# Shaping a nanobody against a bacterial transporter

The target is a bacterial transporter, or possibly one domain of it. The site is a largely helical surface with adjoining loops, and the binder is a 120-residue nanobody.

Target sequence: MNSQANNPLHGVTLEKMLVALVDYYGWIGLGNLIRINCFNKDPSIKSSLKFLRKTPWARMQVEQLYLDSVNKPNFVQPNQVSGS

Starting nanobody sequence: EVQLVESGGGLVQAGGSLRLSCAASGFTISDRDKYWYRQAPGKEREWVAAINSYGLIYYADSVKGRFTISRDNSKNTVYLQMNSLKPEDTAVYYCNVRRTRRGGGDEEYWGQGTQVTVSS

Folding the sequences together gives this model.
Amino acid sequence: MNSQANNPLHGVTLEKMLVALVDYYGWIGLGNLIRINCFNKDPSIKSSLKFLRKTPWARMQVEQLYLDSVNKPNFVQPNQVSGS
Amino acid sequence: EVQLVESGGGLVQAGGSLRLSCAASGFTISDRDKYWYRQAPGKEREWVAAINSYGLIYYADSVKGRFTISRDNSKNTVYLQMNSLKPEDTAVYYCNVRRTRRGGGDEEYWGQGTQVTVSS
């Protein structure tokens, strides 16, 4: 069962994905690419995670943007197993 | 002294063009995120364009295809080329520069603004 090992999301928490996307695109860029209020009105990691954890359609857009971003120049993928 | 100074505003006919400049002194813009905002009379300040430290560029829907943000790190300056201007583009335009993307920054700077007036 090695199909999960090829998934770029494997071992990457939602928080780590969001931090990487915000670091790369900025909140303005992220809100431009994914049109949801938590990225545009007083955005923060905490408030965005709260919304995304209970909103599957929004979480899927974040995951898809992460997948689309991993091959872009200067994108820094997070440590998949880092706890710090 | 840390300063952002906008210039290039003025009065222009609809369909015309202006180029705004924002020159920074006392700090370096190359490793920072750069923004243009505008505020029309009686309205809240709104974001217009961004160029981040990686060179990624974004525009508000209302200006896409008409405005172009750019920078010249050697001159420590960010620009906004505004083409096909409309009366609704009339506003004070502000330059904003920030160090952090994840929120909360002790190094956010604003210019004092430059007036753009588009007559019909």

Residues are numbered sequentially along each chain, not by an antibody scheme. The structures here are all computed, so read every effect on binding as a prediction, not a measurement.

On the target, helices supply Val19, Val22 to Tyr25, Trp27 to Gly29, Asn32, Leu33 and Ile45, while loops supply Gly26, Arg35, Pro43, Ser44 and Asn74. The nanobody meets this surface with its three variable loops, CDR1 to CDR3, and part of its framework. Each design makes one swap in the working design, the best so far, and is compared with it.

## CDR3 near the target's Asp23

What happens with R101N, which replaces a CDR3 arginine with asparagine? The design ranks far worse. The binder's Arg101 lies against the target's Val22, Asp23 and Gly26, hydrogen bonds to the backbone of Asp23, and bonds through its own backbone to Trp27. With Asn101, the nanobody has no reliable modelled placement. A short side chain may lack the reach this starting arrangement needs. Arg101 stays.

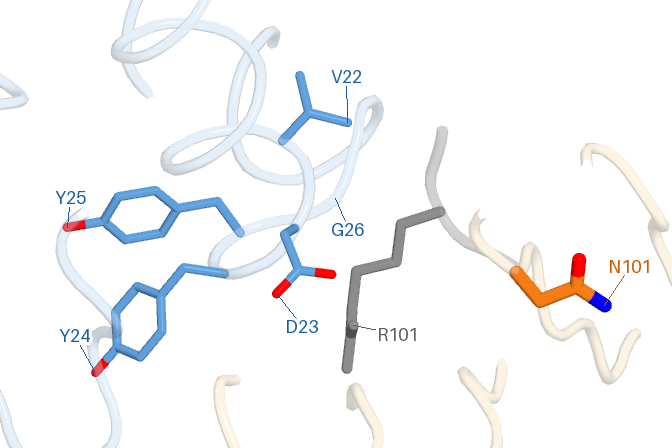
The R101N variant is laid onto the earlier pose near target residues Val22 to Gly26, with the old side chain gray, the new one orange and the target's residues blue. Dashes in these pictures mark polar contacts in a single prediction; the text counts only contacts that most of the models share.

## CDR2 and CDR1 along the target's Tyr24 to Leu33

How does N52Q, a small lengthening in CDR2, fare? It is predicted to be very damaging. The binder's Asn52 hydrogen bonds to the backbone of the target's Tyr24, whereas Gln52 yields no dependable complex. Glutamine offers the same amide one carbon farther out, so it may overshoot a backbone partner that has little freedom to move. Asn52 is kept.

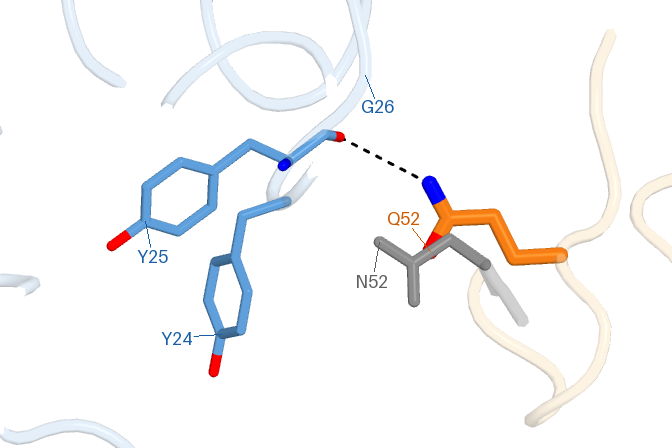
N52Q is shown beside the target's Tyr24, Tyr25 and Gly26.

What about Y58N, farther along CDR2? This design ranks far worse. The binder's Tyr58 spreads its ring over the target's Gly29, Asn32 and Leu33, and with Asn58 the docking becomes uncertain. Glycine has no side chain and leaves a flat spot on a helix, which a ring probably covers better than a small amide does. The swap is dropped.

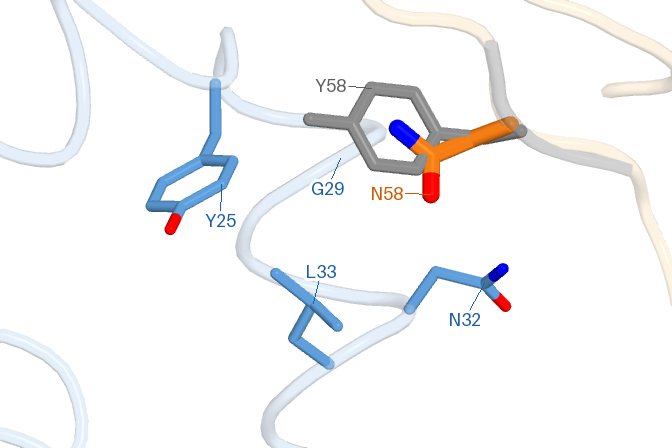
Y58N appears with the target's Tyr25, Gly29, Asn32 and Leu33.

What does Y35F do in CDR1? The prediction is a large loss. The binder's Tyr35 rests against the target's Ile28, but the Phe35 design finds no convincing position on the target. Only a hydroxyl is removed, and the contact with Ile28 does not explain why that costs so much. The working design is unchanged.

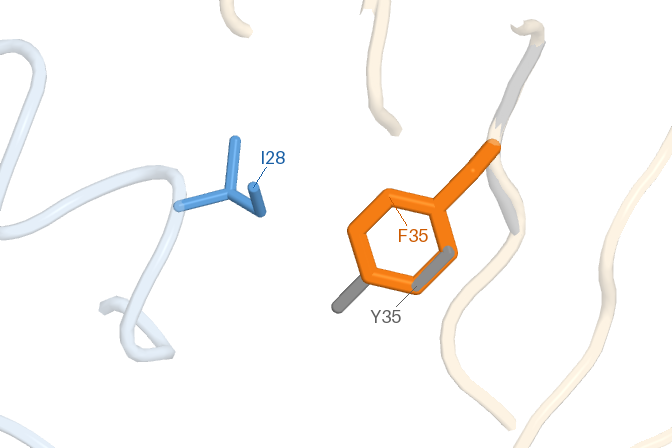
The Y35F variant is overlaid on the earlier pose next to the target's Ile28.

How does Y58L compare, with leucine in place of the CDR2 tyrosine? It ranks far worse. The contacts that the binder's Tyr58 makes with the target's Gly29, Asn32 and Leu33 give way to an unresolved binding mode. Leucine is hydrophobic but branched, which suggests that this patch needs a broad, flat shape as well as a nonpolar surface. Leucine is not adopted.

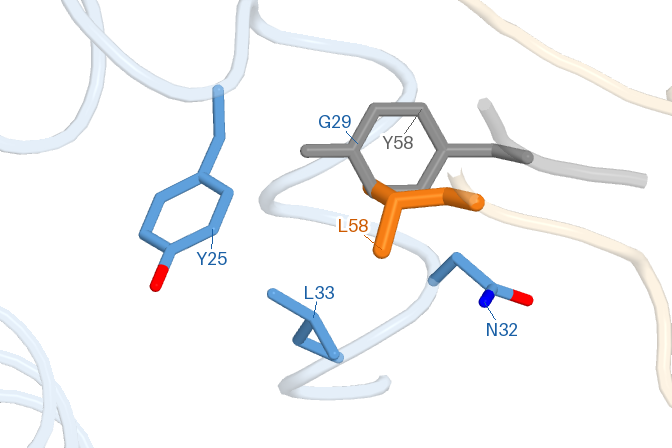
Y58L is drawn among the target's Tyr25, Gly29, Asn32 and Leu33.

What follows from L56F, also in CDR2? The swap is predicted to do heavy damage. The binder's Leu56 nestles against the target's Tyr24 and Tyr25, while Phe56 leaves the complex poorly defined. Adding a ring beside tyrosines can look attractive, but this space may be fitted to leucine's compact shape. Leu56 remains.

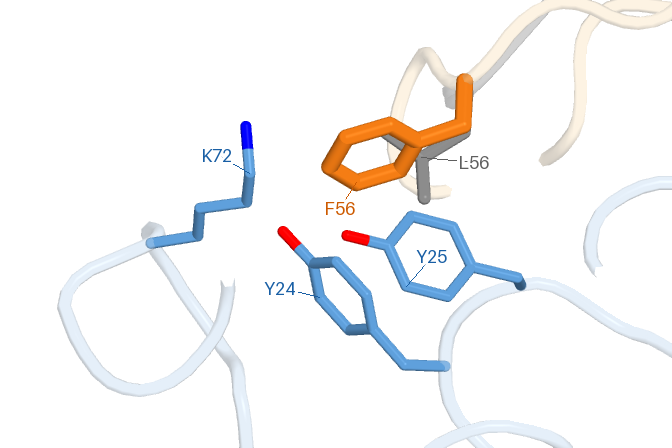
L56F is shown with the target's Tyr24, Tyr25 and Lys72.

## Position 101 in CDR3

What does R101S bring? The design ranks far below the working design. The binder's Arg101 spans the target's Val22, Asp23 and Gly26 and has a backbone bond to Trp27; with Ser101, no trustworthy pose emerges. Serine retains the backbone groups, so the loss may come from the missing side-chain reach, as with asparagine in this same setting. Serine is set aside.

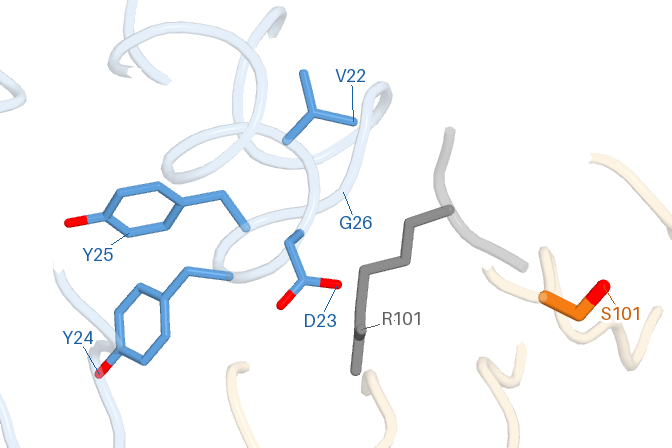
The R101S variant is placed on the earlier pose beside target residues Val22 to Gly26.

## CDR2 at the target's Tyr24 and Tyr25

How does L56M turn out? It ranks far worse. The binder's Leu56 fits against the target's Tyr24 and Tyr25, but the Met56 design cannot be placed with confidence. Methionine is similar in size and also hydrophobic, though unbranched and more flexible. Taken with phenylalanine, it suggests that leucine's particular shape matters here, and leucine is retained.

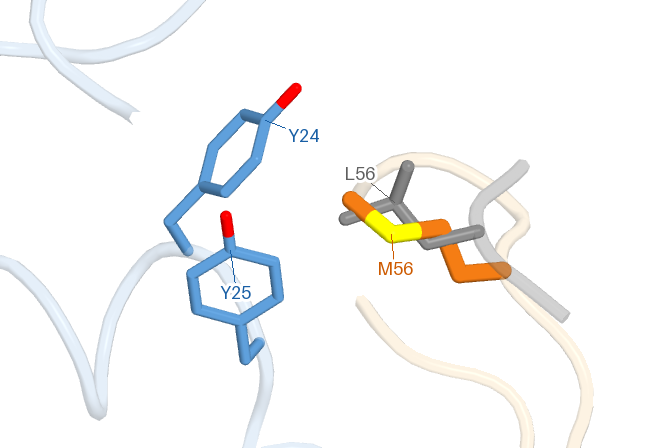
L56M appears next to the target's Tyr24 and Tyr25.

## Position 102 in CDR3

What is the effect of R102Y? It is predicted to be strongly damaging. The binder's Arg102 leans on the target's Val22, and with Tyr102 the modelled interface is unreliable. Tyrosine could cover a valine too, so that contact alone is a poor explanation. Arginine's flexibility, or its positive charge near the target's acidic Asp23, may be what is missed. Arg102 stays.

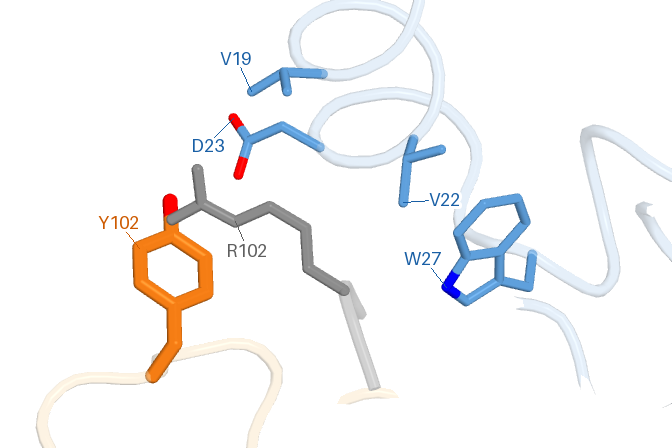
The R102Y variant is superposed on the earlier pose near the target's Val19, Val22, Asp23 and Trp27.

And how does R102P do at the same position? It ranks far worse. In place of the binder's contact with the target's Val22, there is no settled arrangement to inspect. Proline, like tyrosine, removes a long, charged side chain, and it may also bend CDR3 unfavorably by restricting the backbone. It is discarded.

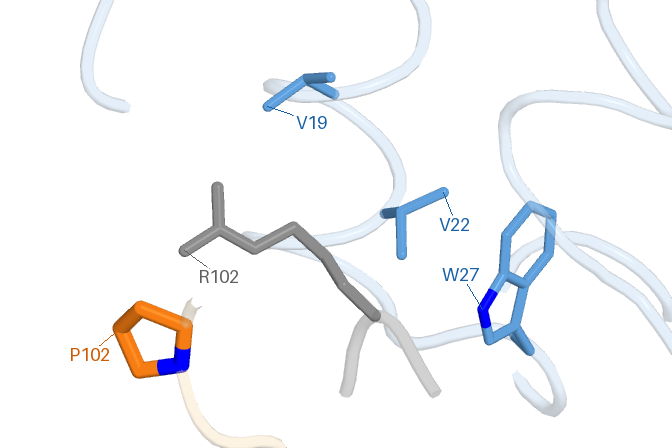
The R102P variant is set onto the earlier pose with the target's Val19, Val22 and Trp27.

## CDR1 at the target's Ile28

What comes of Y35W, which enlarges the CDR1 ring? A steep drop is predicted. The binder's Tyr35 sits against the target's Ile28, whereas Trp35 gives no credible docking. Tryptophan may crowd this spot, although size cannot account for the result with phenylalanine. The swap is not taken up.

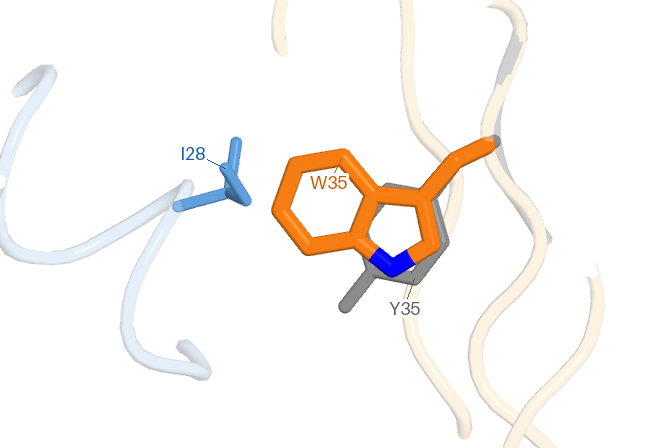
The Y35W variant is laid over the earlier pose beside the target's Ile28.

Where does Y35N, with a small amide at that position, land? It ranks better. The binder's Tyr35 presses against the target's Ile28, while Asn35 only grazes it, so less contact accompanies a better prediction. One reading of all the variants is that this position favors a polar group and little bulk: phenylalanine lacks the polarity, and tryptophan adds bulk. The contacts do not establish this. Y35N enters the working design.

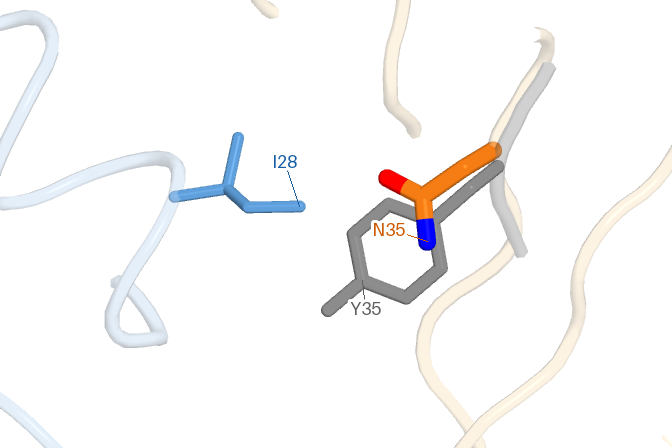
Y35N is shown next to the target's Ile28.

## CDR2 over the target's Gly29

With Asn35 in place, how does Y58F fare? It is predicted to be highly advantageous. The binder's Phe58 keeps the tyrosine's contacts with the target's Gly29, Asn32 and Leu33, and also reaches Tyr25. Removing the hydroxyl probably lets the ring settle more fully into this largely nonpolar patch. That fits the losses with asparagine and leucine, which both lack the ring, although they were tested before Y35N. Y58F is carried forward.

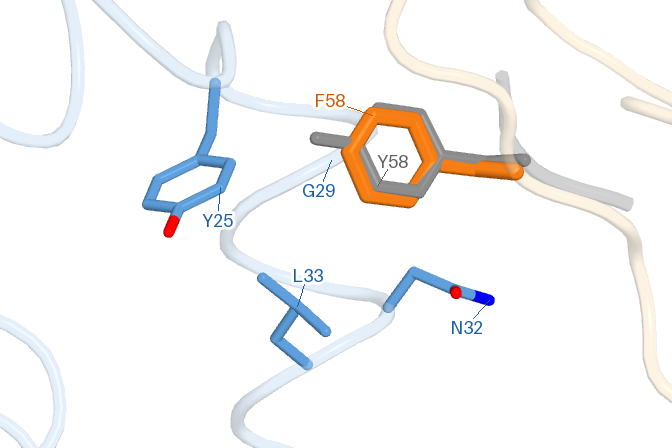
Y58F is drawn with the target's Tyr25, Gly29, Asn32 and Leu33.

## CDR3 at the target's Trp27

What does R101H do in this working design? It is tolerated, ranking about the same. By now the binder's Arg101 only brushes the target's Val22, Asp23 and Trp27, and His101 makes a backbone hydrogen bond to Trp27. The side chain seems to matter less than in the starting design. Because both the replacement and the background differ from the asparagine and serine designs, their effects cannot be separated. With no clear gain, Arg101 stays.

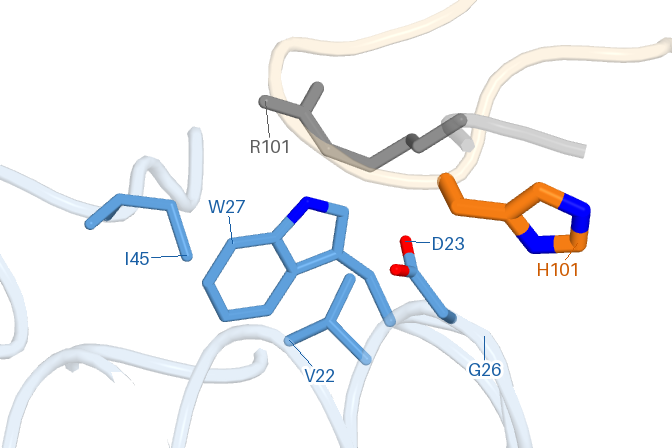
R101H appears with the target's Val22, Asp23, Gly26, Trp27 and Ile45.

## CDR2 between the target's Tyr24 and Asn74

What happens when Y54F removes a hydroxyl in CDR2? The design ranks better. The binder's Phe54 lies against the target's Tyr24 and Asn74, just as Tyr54 does. The new contacts are elsewhere: the binder's Trp47 meets the target's Asn32, its Thr100 meets Trp27, and the backbone of its Arg101 hydrogen bonds to Trp27. The less polar ring may let the whole nanobody seat a little differently. Y54F joins the working design.

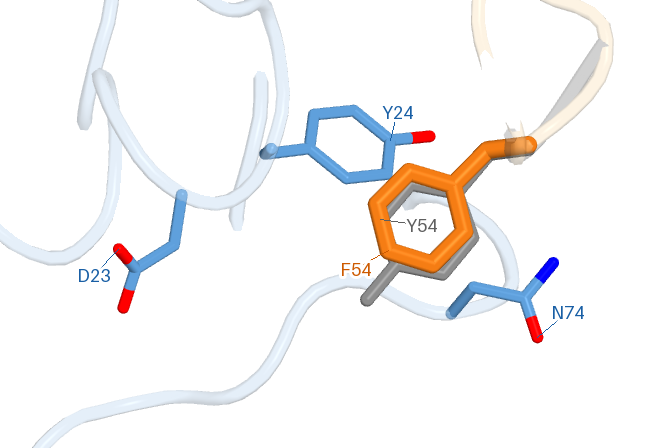
Y54F is shown beside the target's Asp23, Tyr24 and Asn74.

## The CDR3 backbone

How does R101Q, a long but neutral replacement, compare? It leaves the ranking essentially unchanged. The binder's Arg101 and Gln101 both hydrogen bond to the target's Trp27 through their backbone. Such a bond needs no particular side chain, which plausibly explains why glutamine, like histidine, is tolerated in the improved background. The working design keeps Arg101.

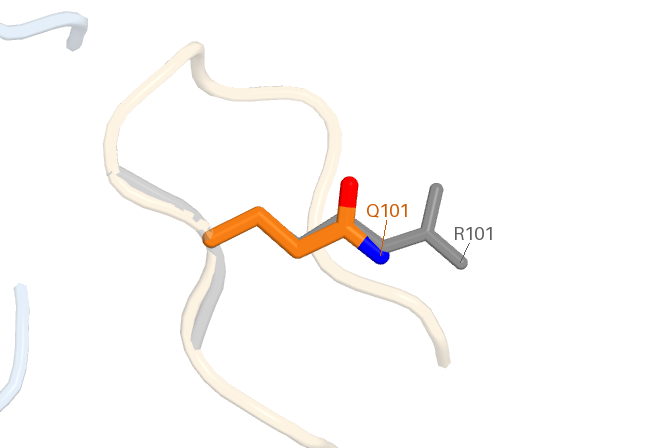
R101Q is shown alone, with no target residue close enough to be drawn.

## What this target wants

The best design combines Y35N, Y58F and Y54F. It ranks far better than the start, and its interface is predicted with confidence.

Its sequence: EVQLVESGGGLVQAGGSLRLSCAASGFTISDRDKNWYRQAPGKEREWVAAINSFGLIFYADSVKGRFTISRDNSKNTVYLQMNSLKPEDTAVYYCNVRRTRRGGGDEEYWGQGTQVTVSS

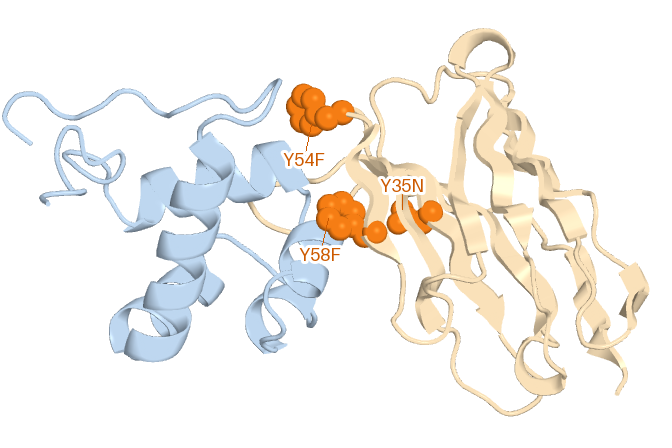
The whole final complex shows the target in pale blue and the binder in pale orange, with side chains that differ from the start as orange spheres.

The predictions favor a closely fitted, mostly hydrophobic CDR2. The binder's Phe58 covers the target's Tyr25, Gly29, Asn32 and Leu33, and its Phe54 meets Tyr24 and Asn74; both positions prefer a ring without a hydroxyl. Between them, Leu56 supplies a compact, branched side chain against Tyr24 and Tyr25, while Asn52 offers a short amide to the backbone of Tyr24. In CDR1, small, polar Asn35 is favored over every aromatic tested.

In CDR3, the predictions favor keeping Arg102, which in the best model touches the target's Val19, forms a salt bridge with Asp23 and makes a backbone-to-backbone hydrogen bond with Ile45. Position 101 bonds to the target's Trp27 through its backbone, and accepts histidine or glutamine in the improved designs.

Other modelled contacts go untested. The binder's Trp47 and Arg98 flank the target's Ile28, its Thr100 meets Gly26 and Trp27, and the backbone of its Tyr59 bonds to Asn32. Its Asp61 pairs with the target's Arg35, though the binder's Lys64 brings a like charge close by.

The predictions argue against lengthening the binder's Asn52, reshaping Leu56, losing the ring at 58, placing phenylalanine or tryptophan at 35, and putting tyrosine or proline at 102. Short side chains at 101 also fare badly. All of those losses come from the starting design, so their size may differ once the rest of the interface changes.